User: The target is a DUF4375 domain-containing protein from Chitinophaga.

Target sequence: MEEFYDVASEKYKKYLLQVVYNDETYYTVSGSEGSEDETLRLLTDGAGNICLYPDLPSLRKGIAEGVITFDTANLQAWGKDINETDTAYTGVDFSSLMSEQLEADDDPLLYEIYGALGIVTDYAEQQQDAALLSLLDTPIVKEYMDICADLFLWSSDTDSFREDFDFGTFVPVLGQIYTLLTPRLRVV

Starting binder: MNLLPTTPEQHFLLRNYVKKFLRENEEEYKEYKRFFFKLLLFEKENFSEEDVEEYAKEVAKKYPEYLIVTISGVLGEDPNKILVIVLLLKKD

Predicted structure:
């Protein structure tokens, strides 16, 4: 098993993300303003849209030449340190938010959705997007996030709790989040 | 101290747990607007409460304006591993 510890990510607190959207793979960046703040921000344009790049060279160019909305100096330094063959720090598949069939025993899909919702939460907080925040703050979404936070991390009884989870209420809300998210995605 | 490396996925997903922890303990922590954390991952056989205490003391020396909170537990995906979250909290 190969362990990843990205030296550039630790140095600059910037994380290369692979994003699957519309059956295509893109790249973007998530990061914090400094080493003492775990508040993550996404790379956005001047209108507040998440910038998705088709490859690492175009991401590097966009960072070097673009107007950067946060931590500009460190982000640009990080962009110079990455290589065109570097592996993404982690990934997200936004199509997981469109899942219509969700079962309590599909751990890979449940964790994919959990990761995607985490990214959407970071974005919604960064932008103070009231519509997204309202959907993310619904009891069913909060319950989902809380179940997954424990399930992923600790030995607990969360699995039995998942058997009672109301996926019927959750799936439509998940779809509403996706519908609000997609106009915020800018393929560069 | 004999630690295992953590993964990028663990780091990303832990943030959601820390947010949940802070929300569930809001009365105690609501004035703390900034946080970051450090992770210690042990094989269970190598786990030492004394080592964690020593680490936390060193962190406290380095960050004297932060409140240090430790949270530990057995990983759900591997019952032979113990994860310790060393949470650093600062008021605005």

All structures and binding outcomes here are computer predictions rather than measurements.

What happens with methionine in place of the binder's Gly73?

Model: Predicted affinity falls sharply. Gly73, on the second strand, only grazes the target's Trp154, and with methionine the binder cannot be placed reliably. There may be too little room for a side chain here, so the starting design remains the baseline.

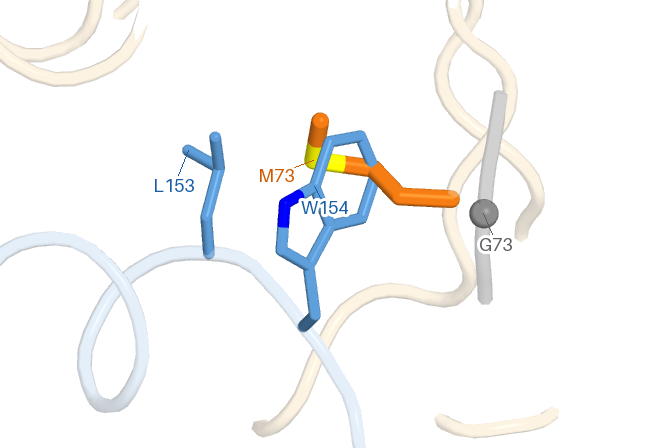
Methionine in place of Gly73, overlaid on the baseline pose near target Leu153 and Trp154, with the old residue gray, the new one orange and target residues blue. Dashes in these pictures mark polar contacts in a single prediction; the discussion ignores those that don't recur across predictions.

User: And tyrosine in place of Glu9?

Model: This lowers predicted affinity, and glutamate stays. Glu9, on the first helix, makes only marginal contact with the target's Thr90. The variant has no dependable pose, so the contacts leave the loss unexplained.

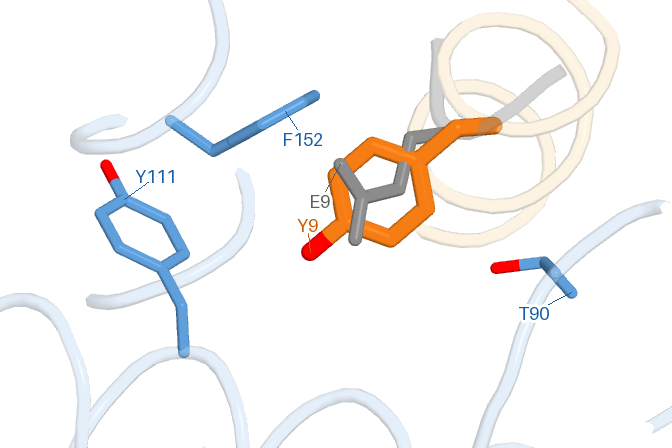
Tyrosine in place of Glu9, overlaid on the baseline pose near target Thr90, Tyr111 and Phe152.

User: What about aspartate in place of Arg15?

Model: There is a large fall in predicted affinity. From the first helix, Arg15 rests against the target's Leu40 and forms a salt bridge with its Asp122. The variant yields no trustworthy pose, but a short, negative side chain would probably give up the packing and repel Asp122. The baseline stands.

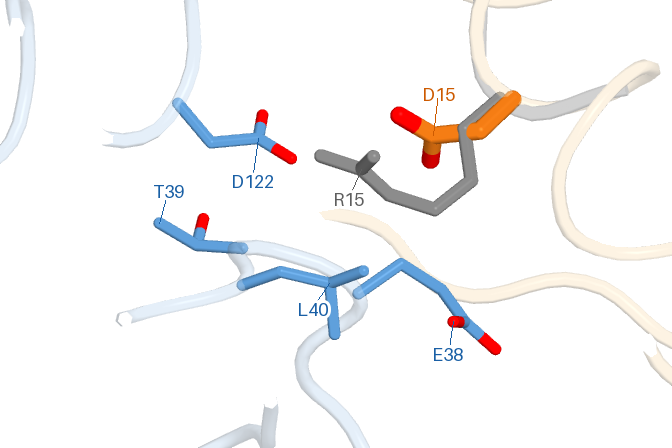
Aspartate in place of Arg15, overlaid on the baseline pose near target Glu38, Leu40 and Asp122.

User: How does alanine in place of Leu14 fare?

Model: Predicted affinity rises sharply, making this the new baseline. Leu14, on the first helix, lies against the target's Leu153, which alanine hardly reaches. The binder's Leu13 now meets Leu153, and its Lys20 meets target Ala149. Binder Phe12 gains target Gly115 while losing Leu17, Tyr89 and Thr90. Alanine is small and suits a helix, so it may let this one settle more comfortably against the target.

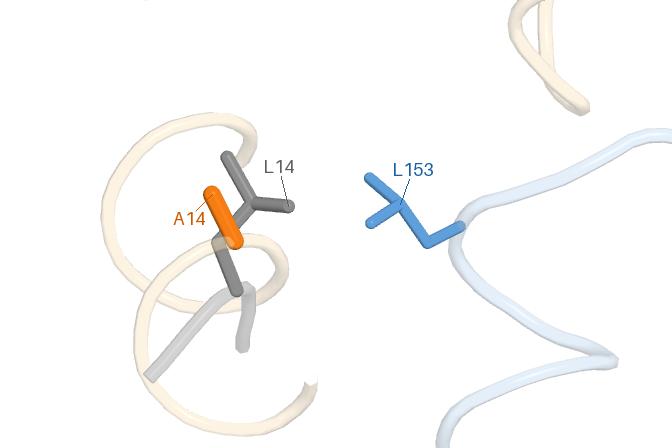
Alanine in place of Leu14, beside target Leu153.

User: With Ala14 carried forward, what does proline in place of Arg15 do?

Model: It brings a steep fall in predicted affinity and is not kept. In this baseline, Arg15 hydrogen-bonds to the backbone of target Glu38, besides engaging Leu40 and Asp122. Proline holds no lasting contact, and the pose shifts. Binder Phe12 regains target Thr90, but binder Glu9 loses a hydrogen bond to target Tyr111, and binder Lys20 leaves target Ala149. Lacking a backbone amide hydrogen, proline may also distort the helix.

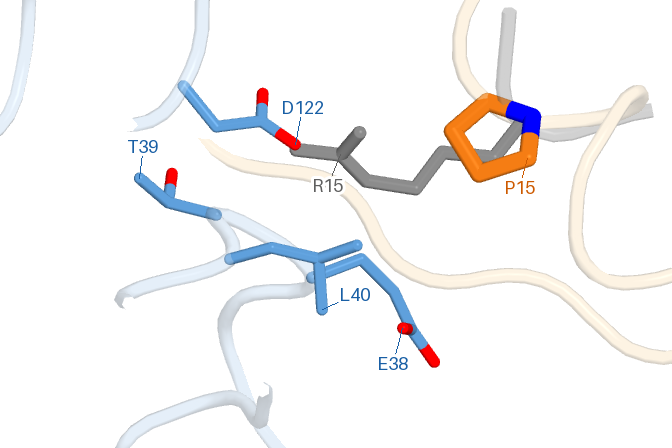
Proline in place of Arg15, with target Glu38, Leu40 and Asp122.

User: The next step is tyrosine in place of Leu39. What follows?

Model: Predicted affinity is about level, so the baseline holds. Leu39, on the first strand, has no consistent target partner, and tyrosine just brushes the target's Glu2 and Tyr89. Binder His11 picks up target Tyr15 and Tyr89, and binder Leu13 picks up target Tyr114, without a clear benefit.

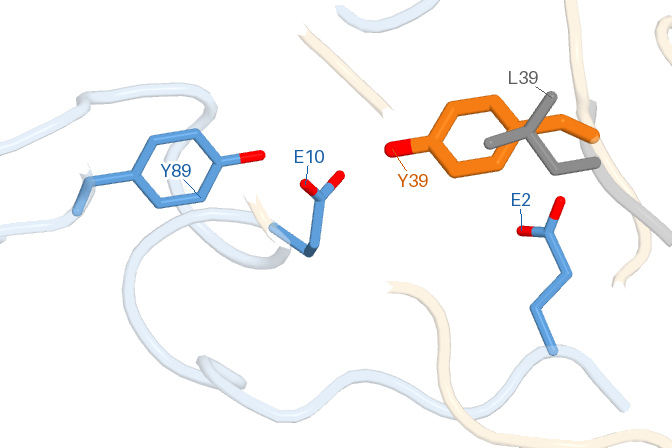
Tyrosine in place of Leu39, with target Glu2, Glu10 and Tyr89.

User: And alanine in place of Thr6?

Model: Little changes in predicted affinity, and threonine stays. This loop residue skims the target's Phe4 as threonine, and its Glu3 and Tyr5 as alanine. Binder Pro8 also gains contact with target Tyr5. Position 6 seems too peripheral for this swap to matter.

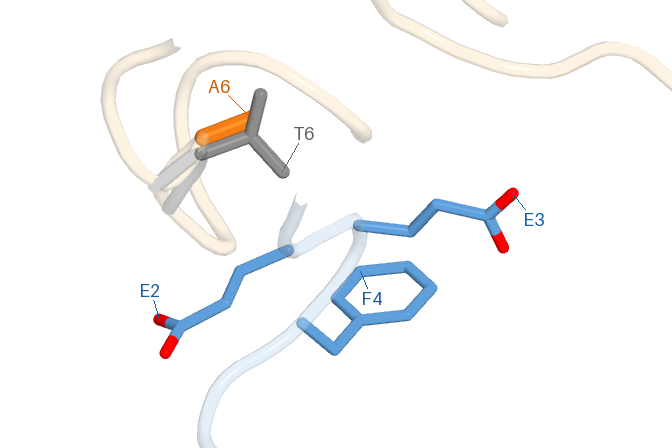
Alanine in place of Thr6, with target Glu2, Glu3 and Phe4.

User: What comes of valine in place of Gly73?

Model: Predicted affinity falls a long way. Valine presses against the target's Leu153 and Trp154, where glycine only grazes the tryptophan. The pose shifts, the binder's Leu83 and Ile85 both lose Trp154, and its Tyr63 loses target Glu36. Together with the methionine result, this suggests that glycine leaves the space Trp154 needs to reach the binder's third strand. Glycine is retained.

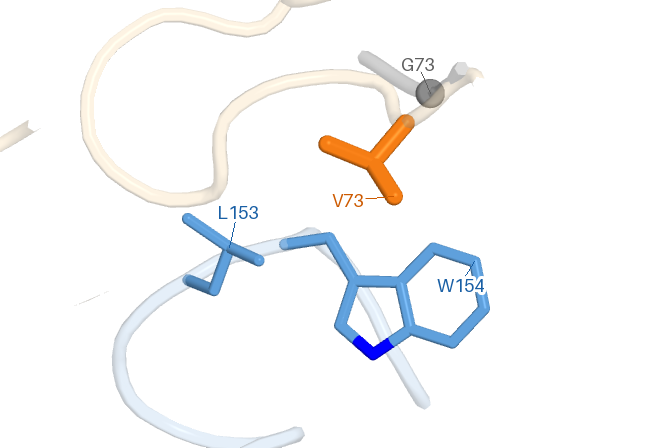
Valine in place of Gly73, with target Leu153 and Trp154.

User: How about threonine in place of Gly76?

Model: The result is a fall in predicted affinity, leaving the baseline as it is. Gly76, in a loop, makes a backbone-to-backbone hydrogen bond with target Leu153. Threonine keeps it and adds hydrogen bonds to the target backbone at Leu151, Leu153, Trp154 and Ser155, while binder Leu13 loses target Tyr111. The added bonds may not repay the cost of fitting a polar, branched group so close to the backbone.

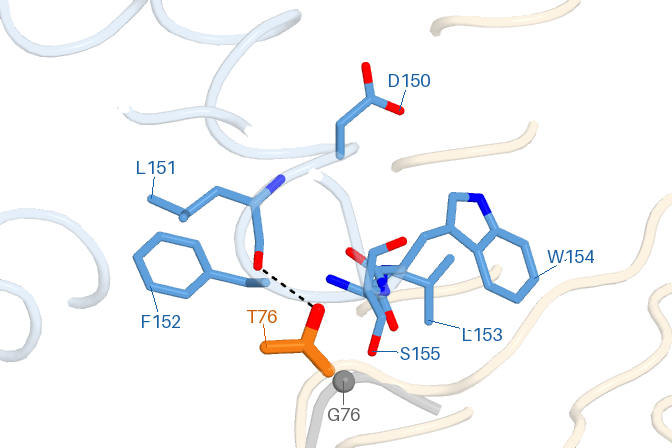
Threonine in place of Gly76, with the target stretch from Asp150 to Ser155.

User: And lysine in place of Gly76?

Model: Predicted affinity rises, and Lys76 joins Ala14 in the baseline. The backbone bond to target Leu153 survives, and the new side chain lies along the target's Phe152, Leu153 and Trp154. Lysine's long, unbranched hydrocarbon stem can plausibly cover this hydrophobic patch in a way threonine cannot.

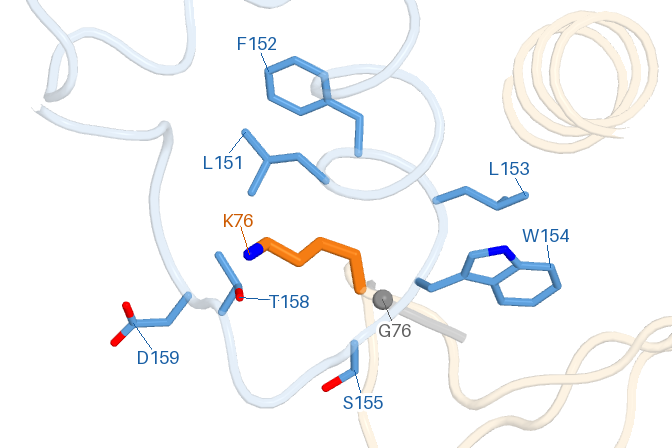
Lysine in place of Gly76, with target Phe152, Leu153, Trp154 and Asp159.

User: What does lysine in place of Glu50 do?

Model: It leaves predicted affinity essentially unchanged and is not carried forward. Neither residue at this second-helix position keeps contact with the target, which probably explains why reversing the charge matters so little. Binder Glu9 loses its packing against target Tyr111 at no evident cost.

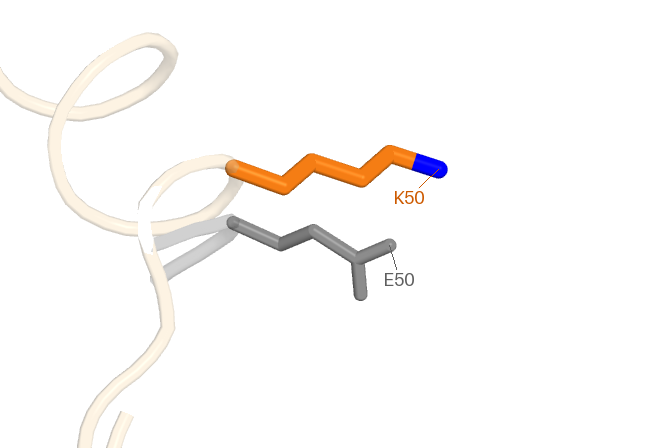
Lysine in place of Glu50, with no target residue near enough to draw.

User: What about lysine in place of Ser72?

Model: Predicted affinity holds steady, and serine stays. On the second strand, either residue only just reaches the target's Trp154. Binder His11 gains a hydrogen bond to target Glu38, while binder Glu65 comes near the similarly charged target Glu36, effects that might offset each other.

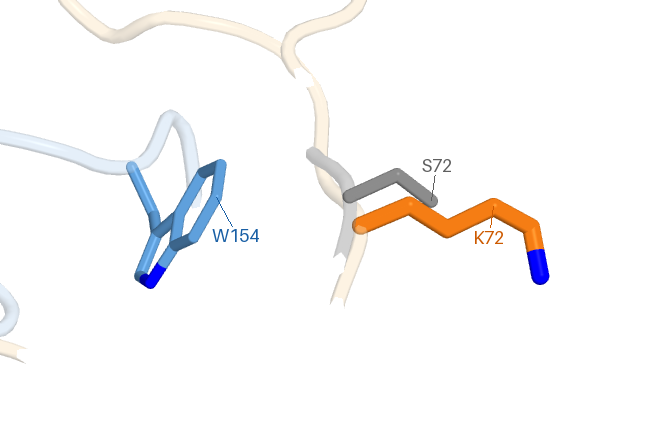
Lysine in place of Ser72, beside target Trp154.

User: This step puts tyrosine in place of Arg15. How does it fare?

Model: A rise in predicted affinity puts it in the baseline with Ala14 and Lys76. Arginine's salt bridge to target Asp122 and its bond to the backbone of target Glu38 are gone. Tyrosine instead rests against the target's Leu40 and Asp122, hydrogen-bonding to Asp122 and to the Leu40 backbone. Binder His11 now packs against the target's own Tyr15 and Tyr89 and hydrogen-bonds to the latter, while binder Asn16 loses target Tyr114.

Taken with aspartate and proline, this suggests that the site rewards a large side chain that can both pack and donate hydrogen bonds, with no need for a positive charge.

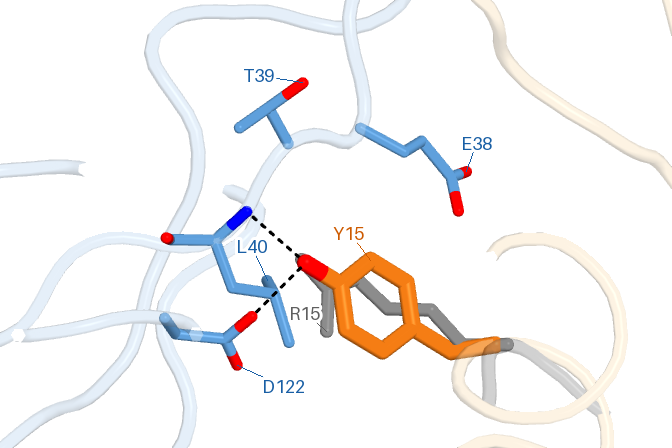
Tyrosine in place of Arg15, with target Glu38, Leu40 and Asp122.

User: And leucine in place of Lys19?

Model: Predicted affinity scarcely moves, so lysine remains. Lys19, on the first helix, forms salt bridges with the target's Asp122 and Glu125, whereas leucine only brushes Asp122. Those bridges may contribute little overall, as is common when water competes for the charges.

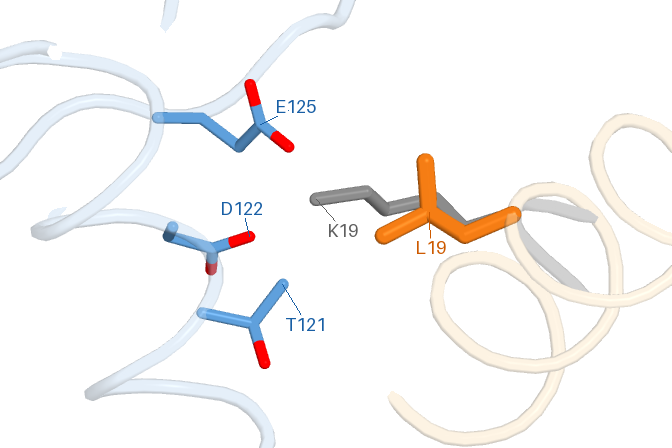
Leucine in place of Lys19, with target Thr121, Asp122 and Glu125.

User: What happens with isoleucine in place of Phe35?

Model: There is no clear change in predicted affinity, and the baseline stands. Phe35, on the first strand, lies against target Glu38 and shares a backbone hydrogen bond with it. Isoleucine loses the packing but keeps the bond, and binder Phe37 adds its own backbone bond to Glu38. The backbone interaction may matter more here than the ring.

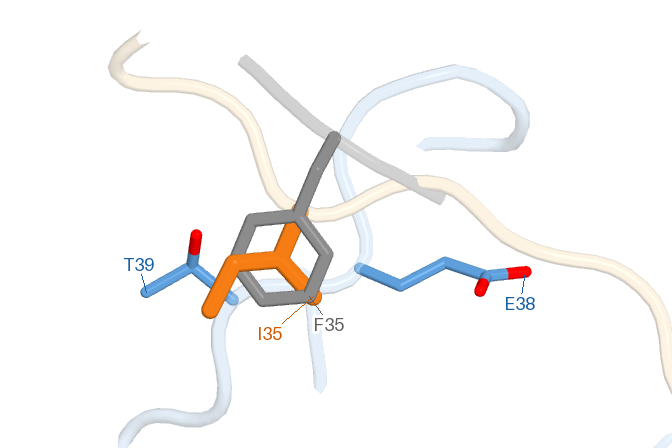
Isoleucine in place of Phe35, with target Glu38 and Thr39.

User: Which design comes out best, and what does this target want from a binder?

Model: The best carries Ala14, Tyr15 and Lys76, with predicted affinity far above the start and a confidently modelled interface.

Its sequence: MNLLPTTPEQHFLAYNYVKKFLRENEEEYKEYKRFFFKLLLFEKENFSEEDVEEYAKEVAKKYPEYLIVTISGVLKEDPNKILVIVLLLKKD

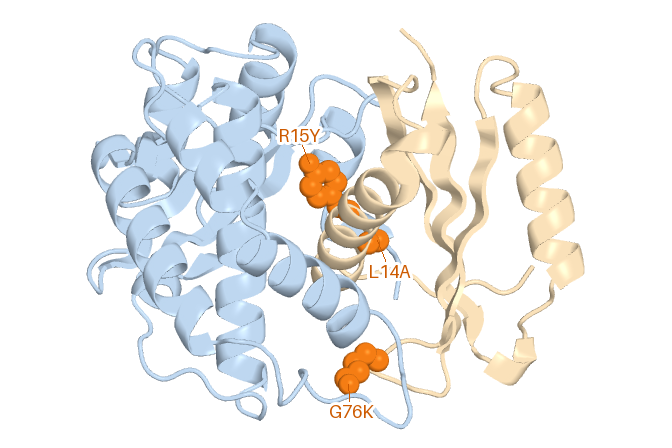
The whole final complex, with the target pale blue, the binder pale orange and the side chains that differ from the start as orange spheres.

The predictions favor a first helix with aromatic and hydrophobic side chains facing the target. The binder's His11 and Phe12 meet target Tyr15 and Tyr89, its Leu13 meets target Tyr111 and Phe152, and its Tyr17 meets target Ala149, Leu153 and Trp154, though no edit tests these four. Position 14 does better small, and position 15 does best with tyrosine, which packs and hydrogen-bonds at target Leu40 and Asp122. Binder Lys19, Lys20 and Arg23 pair with target acids, although the charge at 19 appears dispensable.

Backbone hydrogen bonds tie binder positions 35, 74 and 76 to target Glu38, Ser155 and Leu153, respectively. Around target Trp154, the favored binder has glycine at 73, hydrophobic Leu83 and Ile85, and a long lysine at 76, which in the final model also forms a salt bridge with target Asp159.

On the binder, the predictions argue against bulk at 73, leucine at 14, aspartate or proline at 15, threonine at 76 and tyrosine at 9.